The target was carboxymuconolactone decarboxylase.

Target sequence: MKSTLNTFQTEAPDVAKAFDNLVEALKSTTGLDAKTKQLIYISMKASTGDSTSVFFHVKMAKKLGATREEIKDTILITLTVCGLKGVSSCLQTALDAYDND

Starting antibody Fv, numbered sequentially along each chain: VH: QVQLPESGPRLVKPSETLSLTCSVSGESISNSKYSWTWIRQHPGKGLEWIGNIDYSGSTDYSPSLKTRLTISIDTSKNQFYLRLNSATAADTAVYYCARAKLIKLDKRSFTYYMDVWGQGTTVTVSS VL: DIVMTQSPLSLPVTPGEPASISCRSSQSLRYKPFIHLLDWYLQKPGQSPQLLIYLAELQASGVPDRFSGSGSGTYFTLKISRVEAEDVGVYYCMQTLQDPPTFGQGTKVEIK

Structure prediction before any mutation:
């Protein structure tokens, strides 16, 4: 089963709905443009080693005009935060997501 | 250019086996980026997913067809196959094969989207 | 199984005007906070289906910018900003979050 949120949604539906609304609110804030939000989010997920989130969000950033070099830098700056964790788990995934449709 | 022509008998008698071949050209069926899918469309109706196979022979079947269904692959011929036993008139449909581009979710699961489709072949199950 | 319900089932359009199709799922299609496993396909008259949108909002290769996808949770929308005559056909949404993958019943878009 692919769904990771089913138990949360069934056991706490009001909290799950509030979380959905929070996500929508964050998408609509205007202090950063959409591309910059994606690059920051990719860096945060890379720092935790979440390569699946990095894969999806690299495709979203590319749609918004992010360049291959911007994606690479976004992963590389995690070296000063989490050592090799971000690079070893996410750099190949990020570049593969960018290079492959 | 990747192409996925379907072939097989267009008329199948009730209780017999519906057998189709999808011939893949322009791409290796062994490419681990993809899996291979059968979909059907009943007359005047929408699309129904039948099942999926990857290059290693691992299959995933629609629960409603699972007891009658076999999907197989021959990497040396660059083909994959559909067998549906005990055919009935309800199996009359246009059958499509499709290439599913895989997106890895975790070590053992993928999601996908079907980025290349065959032209479809009509199979009628009738006496 | 996740049931996918499309609205409207028939959509007459005038070329040059916008069009919108909705798709509702019986369960949330959210896989990660910003990620939904929903795709859109178009089947033009006499043709096999073709992919338009994947992951709810990403355009497939070669798909014109006038097609856009949006939505979250259980409610998703495909928009055509300016309909062209070549856009006629049946549009299907499809979920891949839960096995078996399931399609909506289709929305037939045609010139009025």
């Amino acid at each position: 089963m692919k769904s990771t949120l089913n138990t949360f949604q069934t056991e706490a539906p009001d909290v799950a709905k509030a979380f959905d609304n929070l996500v929508e609110a964050l998408k609509s804030t205007t202090g950063l443009d959409a591309k910059t939000k994606q690059l920051i989010y990719i860096s945060m997920k890379a720092s935790t080693g979440d390569s699946t989130s990095v894969f999806f969000h690299v495709k979203m950033a590319k749609k918004l005009g992010a360049t291959r070099e911007e994606i690479k830098d976004t992963i590389l700056i995690t070296l000063t935060v989490c050592g090799l964790k971000g690079v070893s788990s996410c750099l190949q995934t990020a570049l593969d997501a960018y290079d492959n449709d | 250019q990747v192409q996925l022509p379907e072939s097989g008998p267009r008329l199948v008698k009730p209780s017999e086996t519906l057998s189709l071949t999808c011939s893949v050209s322009g791409e290796s069926i062994s490419n681990s980026k993809y899996s291979w899918t059968w979909i059907r469309q009943h007359p005047g109706k929408g699309l129904e997913w039948i099942g999926n196979i990857d290059y290693s022979g691992s299959t995933d079947y629609s629960p409603s067809l699972k007891t009658r269904l076999t999907i197989s692959i021959d990497t040396s011929k660059n083909q994959f196959y559909l067998r549906l036993n005990s055919a009935t008139a309800a199996d009359t449909a246009v059958y499509y094969c499709a290439r599913a581009k895989l997106i890895k979710l975790d070590k053992r699961s993928f999601t996908y989207y079907m980025d290349v489709w065959g032209q479809g072949t009509t199979v009628t199950v009738s006496s | 199984d996740i049931v996918m319900t499309q609205s409207p089932l028939s959509l007459p359009v005038t070329p040059g005007e916008p069009a919108s199709i909705s798709c509702r799922s019986s369960q949330s299609l959210r896989y990660k906070p910003f990620i939904h496993l929903l795709d859109w396909y178009l089947q033009k008259p006499g043709q096999s289906p073709q992919l338009l949108i994947y992951l709810a909002e990403l355009q497939a290769s070669g798909v014109p910018d006038r097609f856009s996808g949006s939505g979250s949770g259980t409610y998703f929308t495909l928009k055509i900003s300016r309909v062209e005559a070549e856009d006629v056909g049946v549009y299907y949404c499809m979920q891949t979050l839960q096995d078996p993958p399931t399609f909506g019943q289709g929305t037939k878009v045609e010139i009025k």

All structures and mutational effects were computed predictions, not experimental measurements.

## Variant 1

Heavy-chain I103V was combined with light-chain P33F/L97I. On the target, Phe55 and Phe56 had contacted the isoleucine, Phe19 the proline and Ser3 the leucine. The variant came out far behind the starting design in the prediction.

Light-chain Phe33 lay against target Val23, Leu26, Lys27 and Tyr41, while light-chain Ile97 only grazed the target. The binder shifted, and heavy-chain Val103 kept target Phe56 but lost Phe55. The bulky new ring may have displaced the loops, although its effect was not isolated.

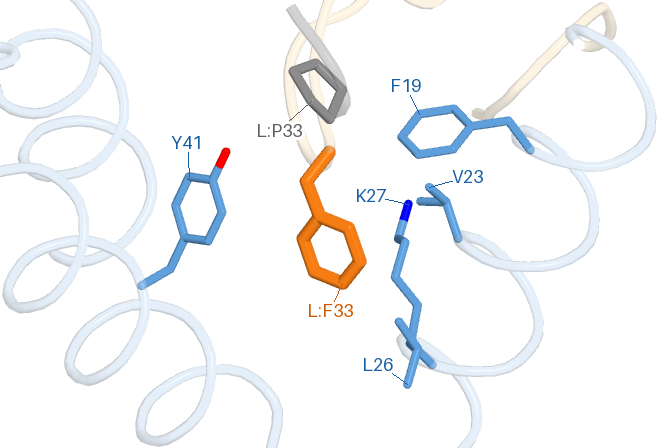
Light-chain P33F beside target Phe19, Val23 and Tyr41, with the old side chain gray, the new one orange and target residues blue. Dashes in these pictures mark polar contacts in a single prediction; some don't hold up in repeat predictions, and the text doesn't count them.

## Variant 2

Heavy-chain F110Y/Y113W changed two CDR-H3 aromatics. The phenylalanine's backbone had hydrogen-bonded to target Lys2, and the tyrosine had bonded to the backbone of target Asp101. The pair was predicted to be neutral, and the starting design remained the current lead.

Neither replacement held a steady contact, suggesting that those hydrogen bonds contributed little here.

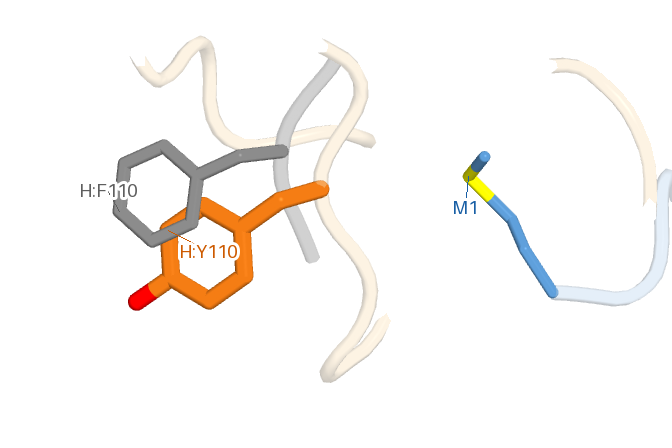
Heavy-chain F110Y with target Met1.

## Variant 3

The light chain received Y31L/E57Q/L97Q. Its Tyr31 had touched target Lys2 and Phe56, and its Leu97 target Ser3. Its Glu57 had rested on target Met60, with a backbone hydrogen bond to target Lys63. The predicted effect was positive, and this became the current lead.

Light-chain Gln97 added a hydrogen bond to target Ser3, light-chain Gln57 moved onto target Phe56, and light-chain Leu31 made only glancing contact. Elsewhere, light-chain Tyr54 met target Phe55, and the heavy-chain Lys104 backbone bonded to target Thr52. An amide plausibly suited the target's polar N-terminus better than leucine, but no single mutation could be credited.

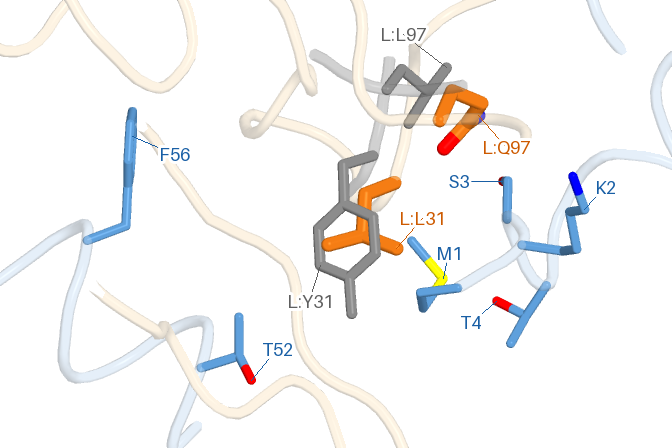
Light-chain Y31L/L97Q with target Met1 to Thr4, Thr52 and Phe56.

## Variant 4

Light-chain R30P/L55A replaced an arginine that lay along target Leu5 and formed a salt bridge with target Asp20, and a leucine that touched target Phe56. The variant was inferior to the current lead by the score.

Light-chain Pro30 retained a backbone hydrogen bond to target Ser3 and touched target Leu5 and Gln9, but could not form the salt bridge. Light-chain Ala55 still reached target Phe56. The missing charge was a likely cause, perhaps compounded by alanine's smaller surface.

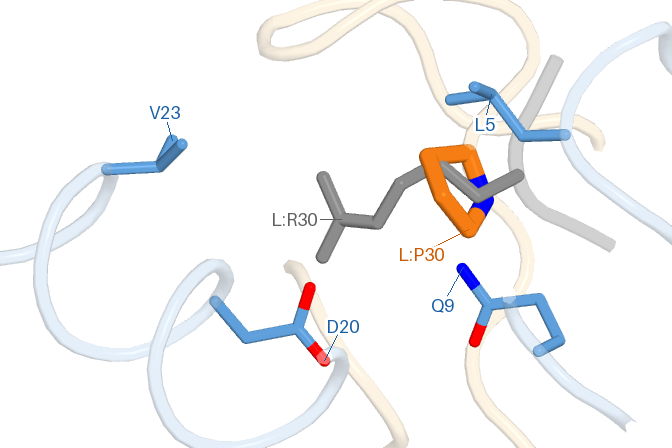
Light-chain R30P with target Leu5, Gln9, Asp20 and Val23.

## Variant 5

Light-chain S28D/R30K altered the serine resting against target Gln9 and the arginine paired with target Asp20. The result was a predicted gain, and both mutations entered the current lead.

Light-chain Lys30 preserved the salt bridge and the contacts with target Ser3 and Leu5. Light-chain Asp28 hydrogen-bonded to target Gln9, though it sat near the like-charged target Asp20. That bond, along with new light-chain contacts to target Lys2 and Ser3, may have outweighed the repulsion.

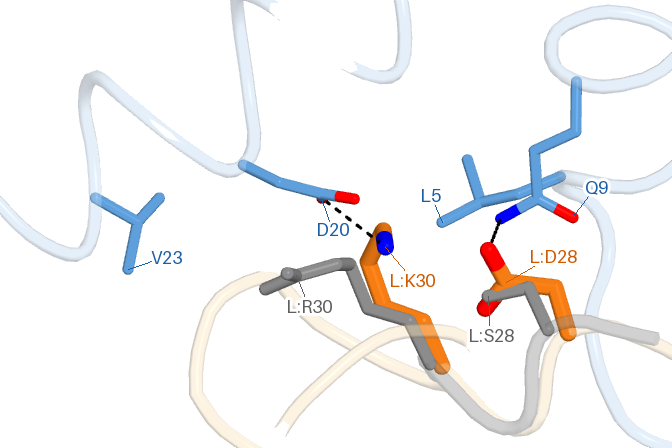
Light-chain S28D/R30K with target Leu5, Gln9 and Asp20.

## Variant 6

Heavy-chain K104I/Y113W was joined by light-chain Q98E. The lysine's backbone had bonded to target Thr52, the tyrosine had no persistent contact by this stage, and the glutamine had grazed target Met1. This combination was predicted to be deleterious.

Heavy-chain Ile104 lost the hydrogen bond, heavy-chain Trp113 found no steady partner, and light-chain Glu98 stayed peripheral. Contacts around target Thr52 and Phe56 were rearranged, but did not point to one cause.

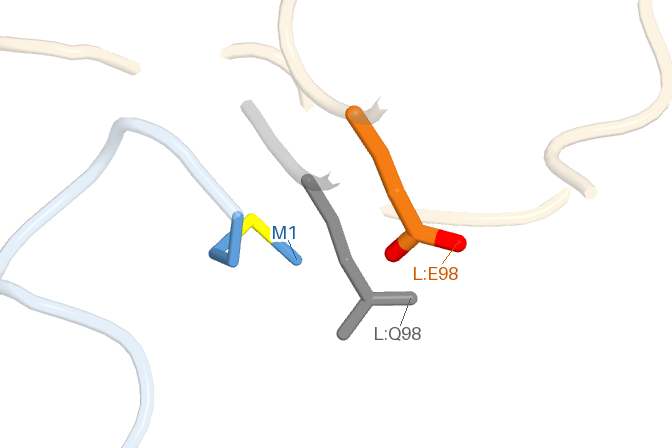
Light-chain Q98E with target Met1.

## Variant 7

In heavy-chain I103L/K104I, the original isoleucine had touched target Phe55, and the lysine had bonded through its backbone to target Thr52. The variant was about level with the current lead by the score and was not kept.

Both contacts survived. A backbone hydrogen bond needs no particular side chain, which probably explained why the lysine was replaceable here.

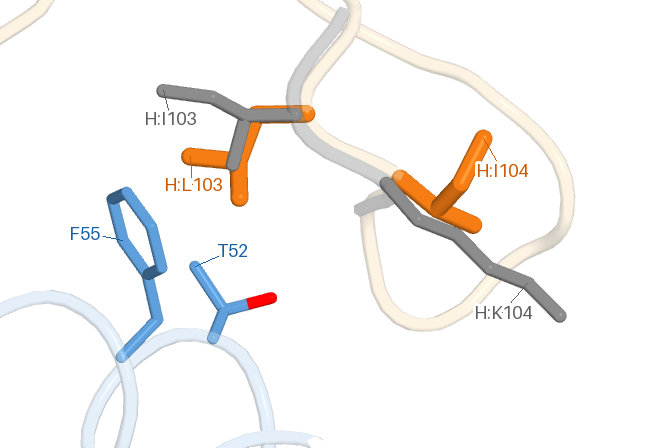
Heavy-chain I103L/K104I with target Thr52 and Phe55.

## Variant 8

Heavy-chain K104L accompanied light-chain F34H/T96L. Light-chain Phe34 had nestled among target Val23, Lys27, Tyr41 and His57. The lysine and threonine had made backbone hydrogen bonds to target Thr52 and Lys2, respectively. A large predicted loss followed.

The complex could not be modelled reliably, so no new contacts could be assigned. Histidine, smaller and more polar than phenylalanine, may have suited that pocket poorly, but the other mutations could also have contributed.

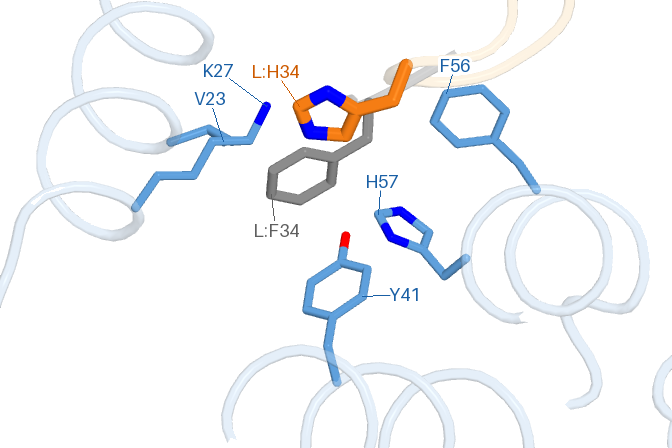
Light-chain F34H with target Val23, Lys27, Tyr41 and His57.

## Variant 9

Light-chain L31Y/S61L restored the starting tyrosine where leucine had touched target Ser3, and replaced a serine that skimmed target Asp101. The predicted effect was negligible, leaving the current lead unchanged.

Light-chain Tyr31 contacted target Lys2, Ser3 and Thr52, and light-chain Leu61 leaned on target Asp101. The extra contact brought no evident benefit, and the result hinted that light-chain Leu31 was not essential to the gain in variant 3.

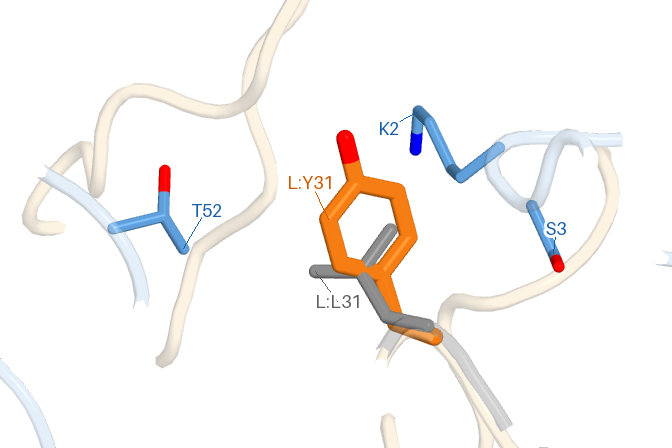
Light-chain L31Y with target Lys2, Ser3 and Thr52.

## Variant 10

Heavy-chain I103L/Y113W changed the isoleucine on target Phe55 and the tyrosine that lacked a stable partner. This variant came out ahead in the prediction and became the current lead.

Heavy-chain Leu103 and Trp113 both lay against target Phe55. Each mutation had appeared in other combinations without a gain, and the tryptophan had made no steady contact in variants 2 and 6. The leucine may therefore have let the large indole reach the target ring, making the benefit a joint one.

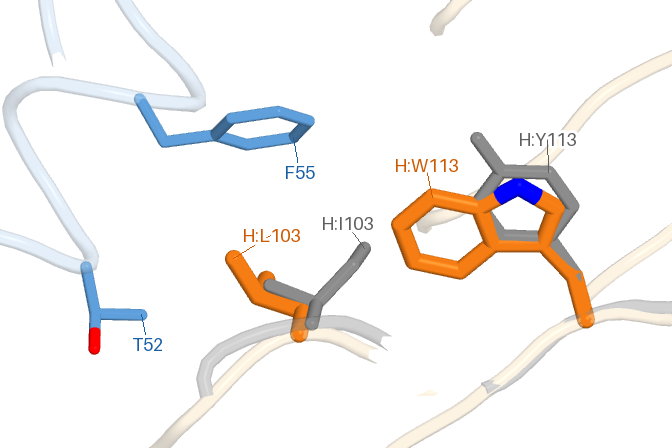
Heavy-chain I103L/Y113W with target Thr52 and Phe55.

## Variant 11

Light-chain I35W/Q57V changed two neighbours of target Phe56. The isoleucine had also touched target Thr52, and the glutamine target Met60. The pair was predicted to be strongly deleterious.

Both replacements kept those partners, and light-chain Val57 added a backbone hydrogen bond to target Lys63. However, light-chain Asp65 lost its salt bridge to that lysine, and heavy-chain Phe110 its backbone bond to target Lys2. Crowding by tryptophan was possible, but the local contacts did not explain so large a loss.

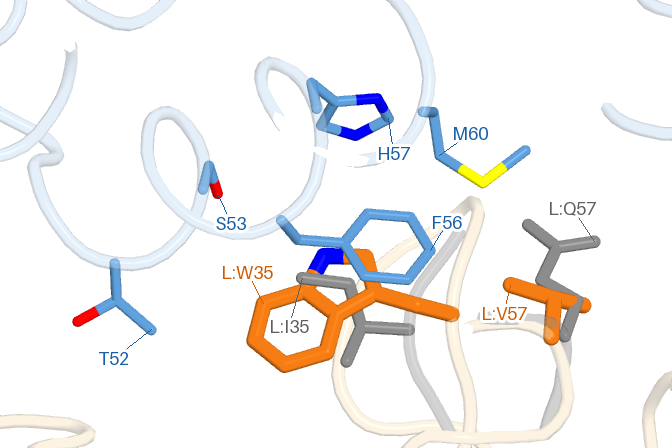
Light-chain I35W/Q57V with target Thr52, Phe56 and Met60.

## Variant 12

The mutations were light-chain I35L/L37W/L58W. On the target, Thr52 and Phe56 had met the first position, Lys2 the second, and Phe56, Lys59 and Met60 the third. By the score, the variant was far inferior to the current lead.

Light-chain Leu35 lost target Thr52, light-chain Trp37 moved to target Ser3, and light-chain Trp58 gained no partners. The binder shifted, breaking heavy-chain contacts with target Phe55 and Lys2. Two added tryptophans may have been more than the interface could accommodate.

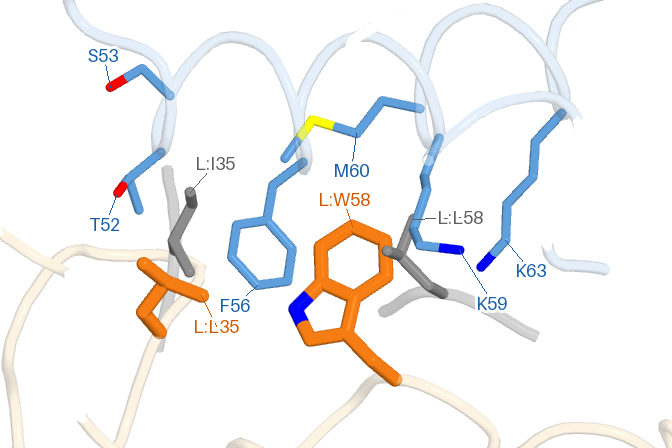
Light-chain I35L/L58W with target Thr52, Phe56, Lys59 and Met60.

## Variant 13

Light-chain K30T/Q57Y/T96Y replaced the lysine engaging target Leu5 and Asp20, the glutamine on target Phe56 and Met60, and a threonine brushing target Lys2. The predicted effect was strongly negative.

Light-chain Thr30 made backbone hydrogen bonds to target Ser3 and Gln9 but lost target Leu5 and the salt bridge. Light-chain Tyr57 kept its packing and added hydrogen bonds to target Lys27 and Lys63, while light-chain Tyr96 had no lasting contact. As in variant 4, removing the positive charge was a plausible contributor.

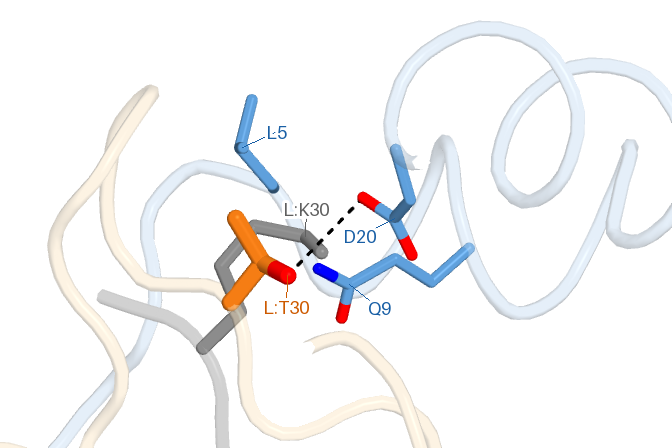
Light-chain K30T with target Leu5, Gln9 and Asp20.

## Variant 14

Light-chain F34N/L55F/Q57T altered the phenylalanine among target Val23, Lys27, Tyr41 and His57, the leucine on target Phe56, and the glutamine on target Phe56 and Met60. The variant fell far behind in the prediction.

Light-chain Asn34 made only a hydrogen bond to target Lys27. Light-chain Phe55 touched target Phe55 and Phe56, while light-chain Thr57 scarcely reached the latter. Together with variant 8, this suggested that a polar side chain could not replace the phenyl ring at light-chain position 34, although neither variant isolated that change.

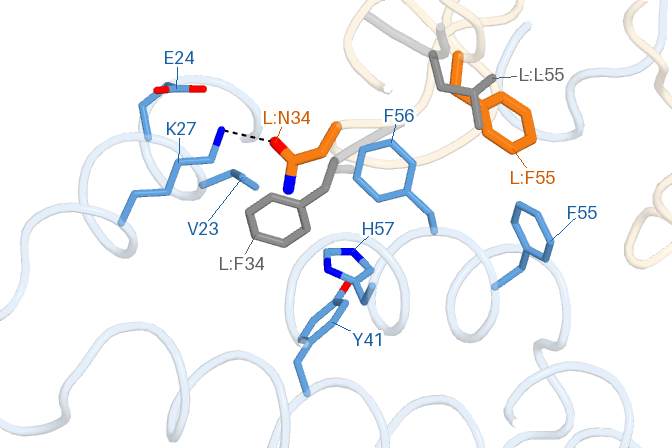
Light-chain F34N/L55F with target Val23, Lys27, Tyr41, Phe55, Phe56 and His57.

## Variant 15

Heavy-chain K104Q was paired with light-chain P33Y. The lysine's backbone had bonded to target Thr52, and the proline had sat against target Phe19. The outcome was a predicted loss, so the current lead stood.

Heavy-chain Gln104 kept the hydrogen bond, and light-chain Tyr33 spread across target Leu5, Phe19 and Val23. These contacts did not account for the loss. Here and in variant 1, removing proline may have disturbed the shape of CDR-L1.

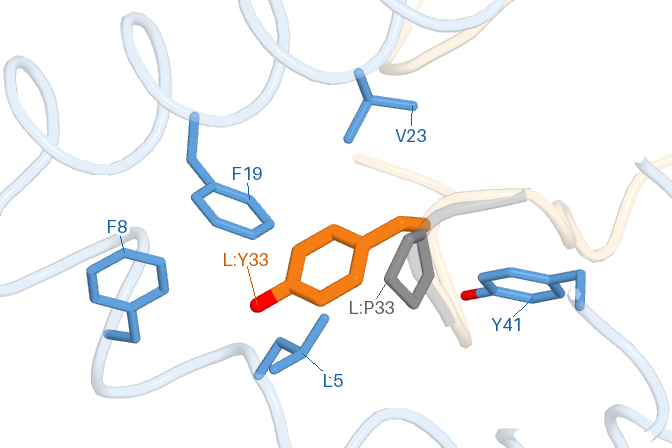
Light-chain P33Y with target Leu5, Phe19 and Val23.

## Final design

Variant 10 was the best overall and far superior to the start by the score. It carried heavy-chain I103L/Y113W and light-chain S28D/R30K/Y31L/E57Q/L97Q, and its interface was modelled with confidence.

Final sequence: VH: QVQLPESGPRLVKPSETLSLTCSVSGESISNSKYSWTWIRQHPGKGLEWIGNIDYSGSTDYSPSLKTRLTISIDTSKNQFYLRLNSATAADTAVYYCARAKLLKLDKRSFTYWMDVWGQGTTVTVSS VL: DIVMTQSPLSLPVTPGEPASISCRSSQDLKLKPFIHLLDWYLQKPGQSPQLLIYLAQLQASGVPDRFSGSGSGTYFTLKISRVEAEDVGVYYCMQTQQDPPTFGQGTKVEIK

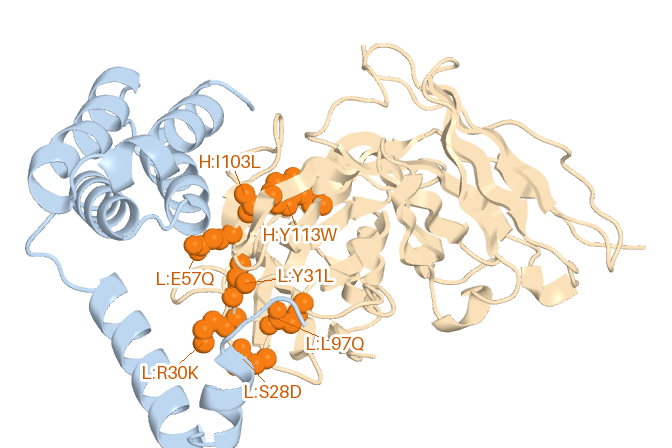
The whole final complex, with the target pale blue, the binder pale orange and side chains that differ from the start as orange spheres.

## What the predictions favored

In the light chain, the predictions favored a long, positive side chain at position 30 facing target Asp20, proline at 33 against target Phe19, and phenylalanine at 34 among target Val23, Lys27, Tyr41 and His57. Hydrogen-bonding side chains at light-chain positions 28 and 97 accompanied gains and engaged target Gln9 and Ser3, respectively.

The target's hydrophobic patch was best matched by heavy-chain Leu103 and Trp113 together with light-chain Tyr54 around target Phe55. Medium-sized light-chain residues Ile35, Leu55, Gln57 and Leu58 covered target Phe56, and the last two also reached target Met60. Heavy-chain positions 104 and 110 bonded through their backbones and appeared more tolerant.

The predictions disfavored light-chain variants that removed the charge at 30, put an aromatic at 33 or a polar residue at 34, or introduced tryptophan at 35, 37 or 58. Because mutations always came in groups, these preferences remained inferences. Keeping the salt bridge and the existing fit generally fared better than adding bulk for more contact.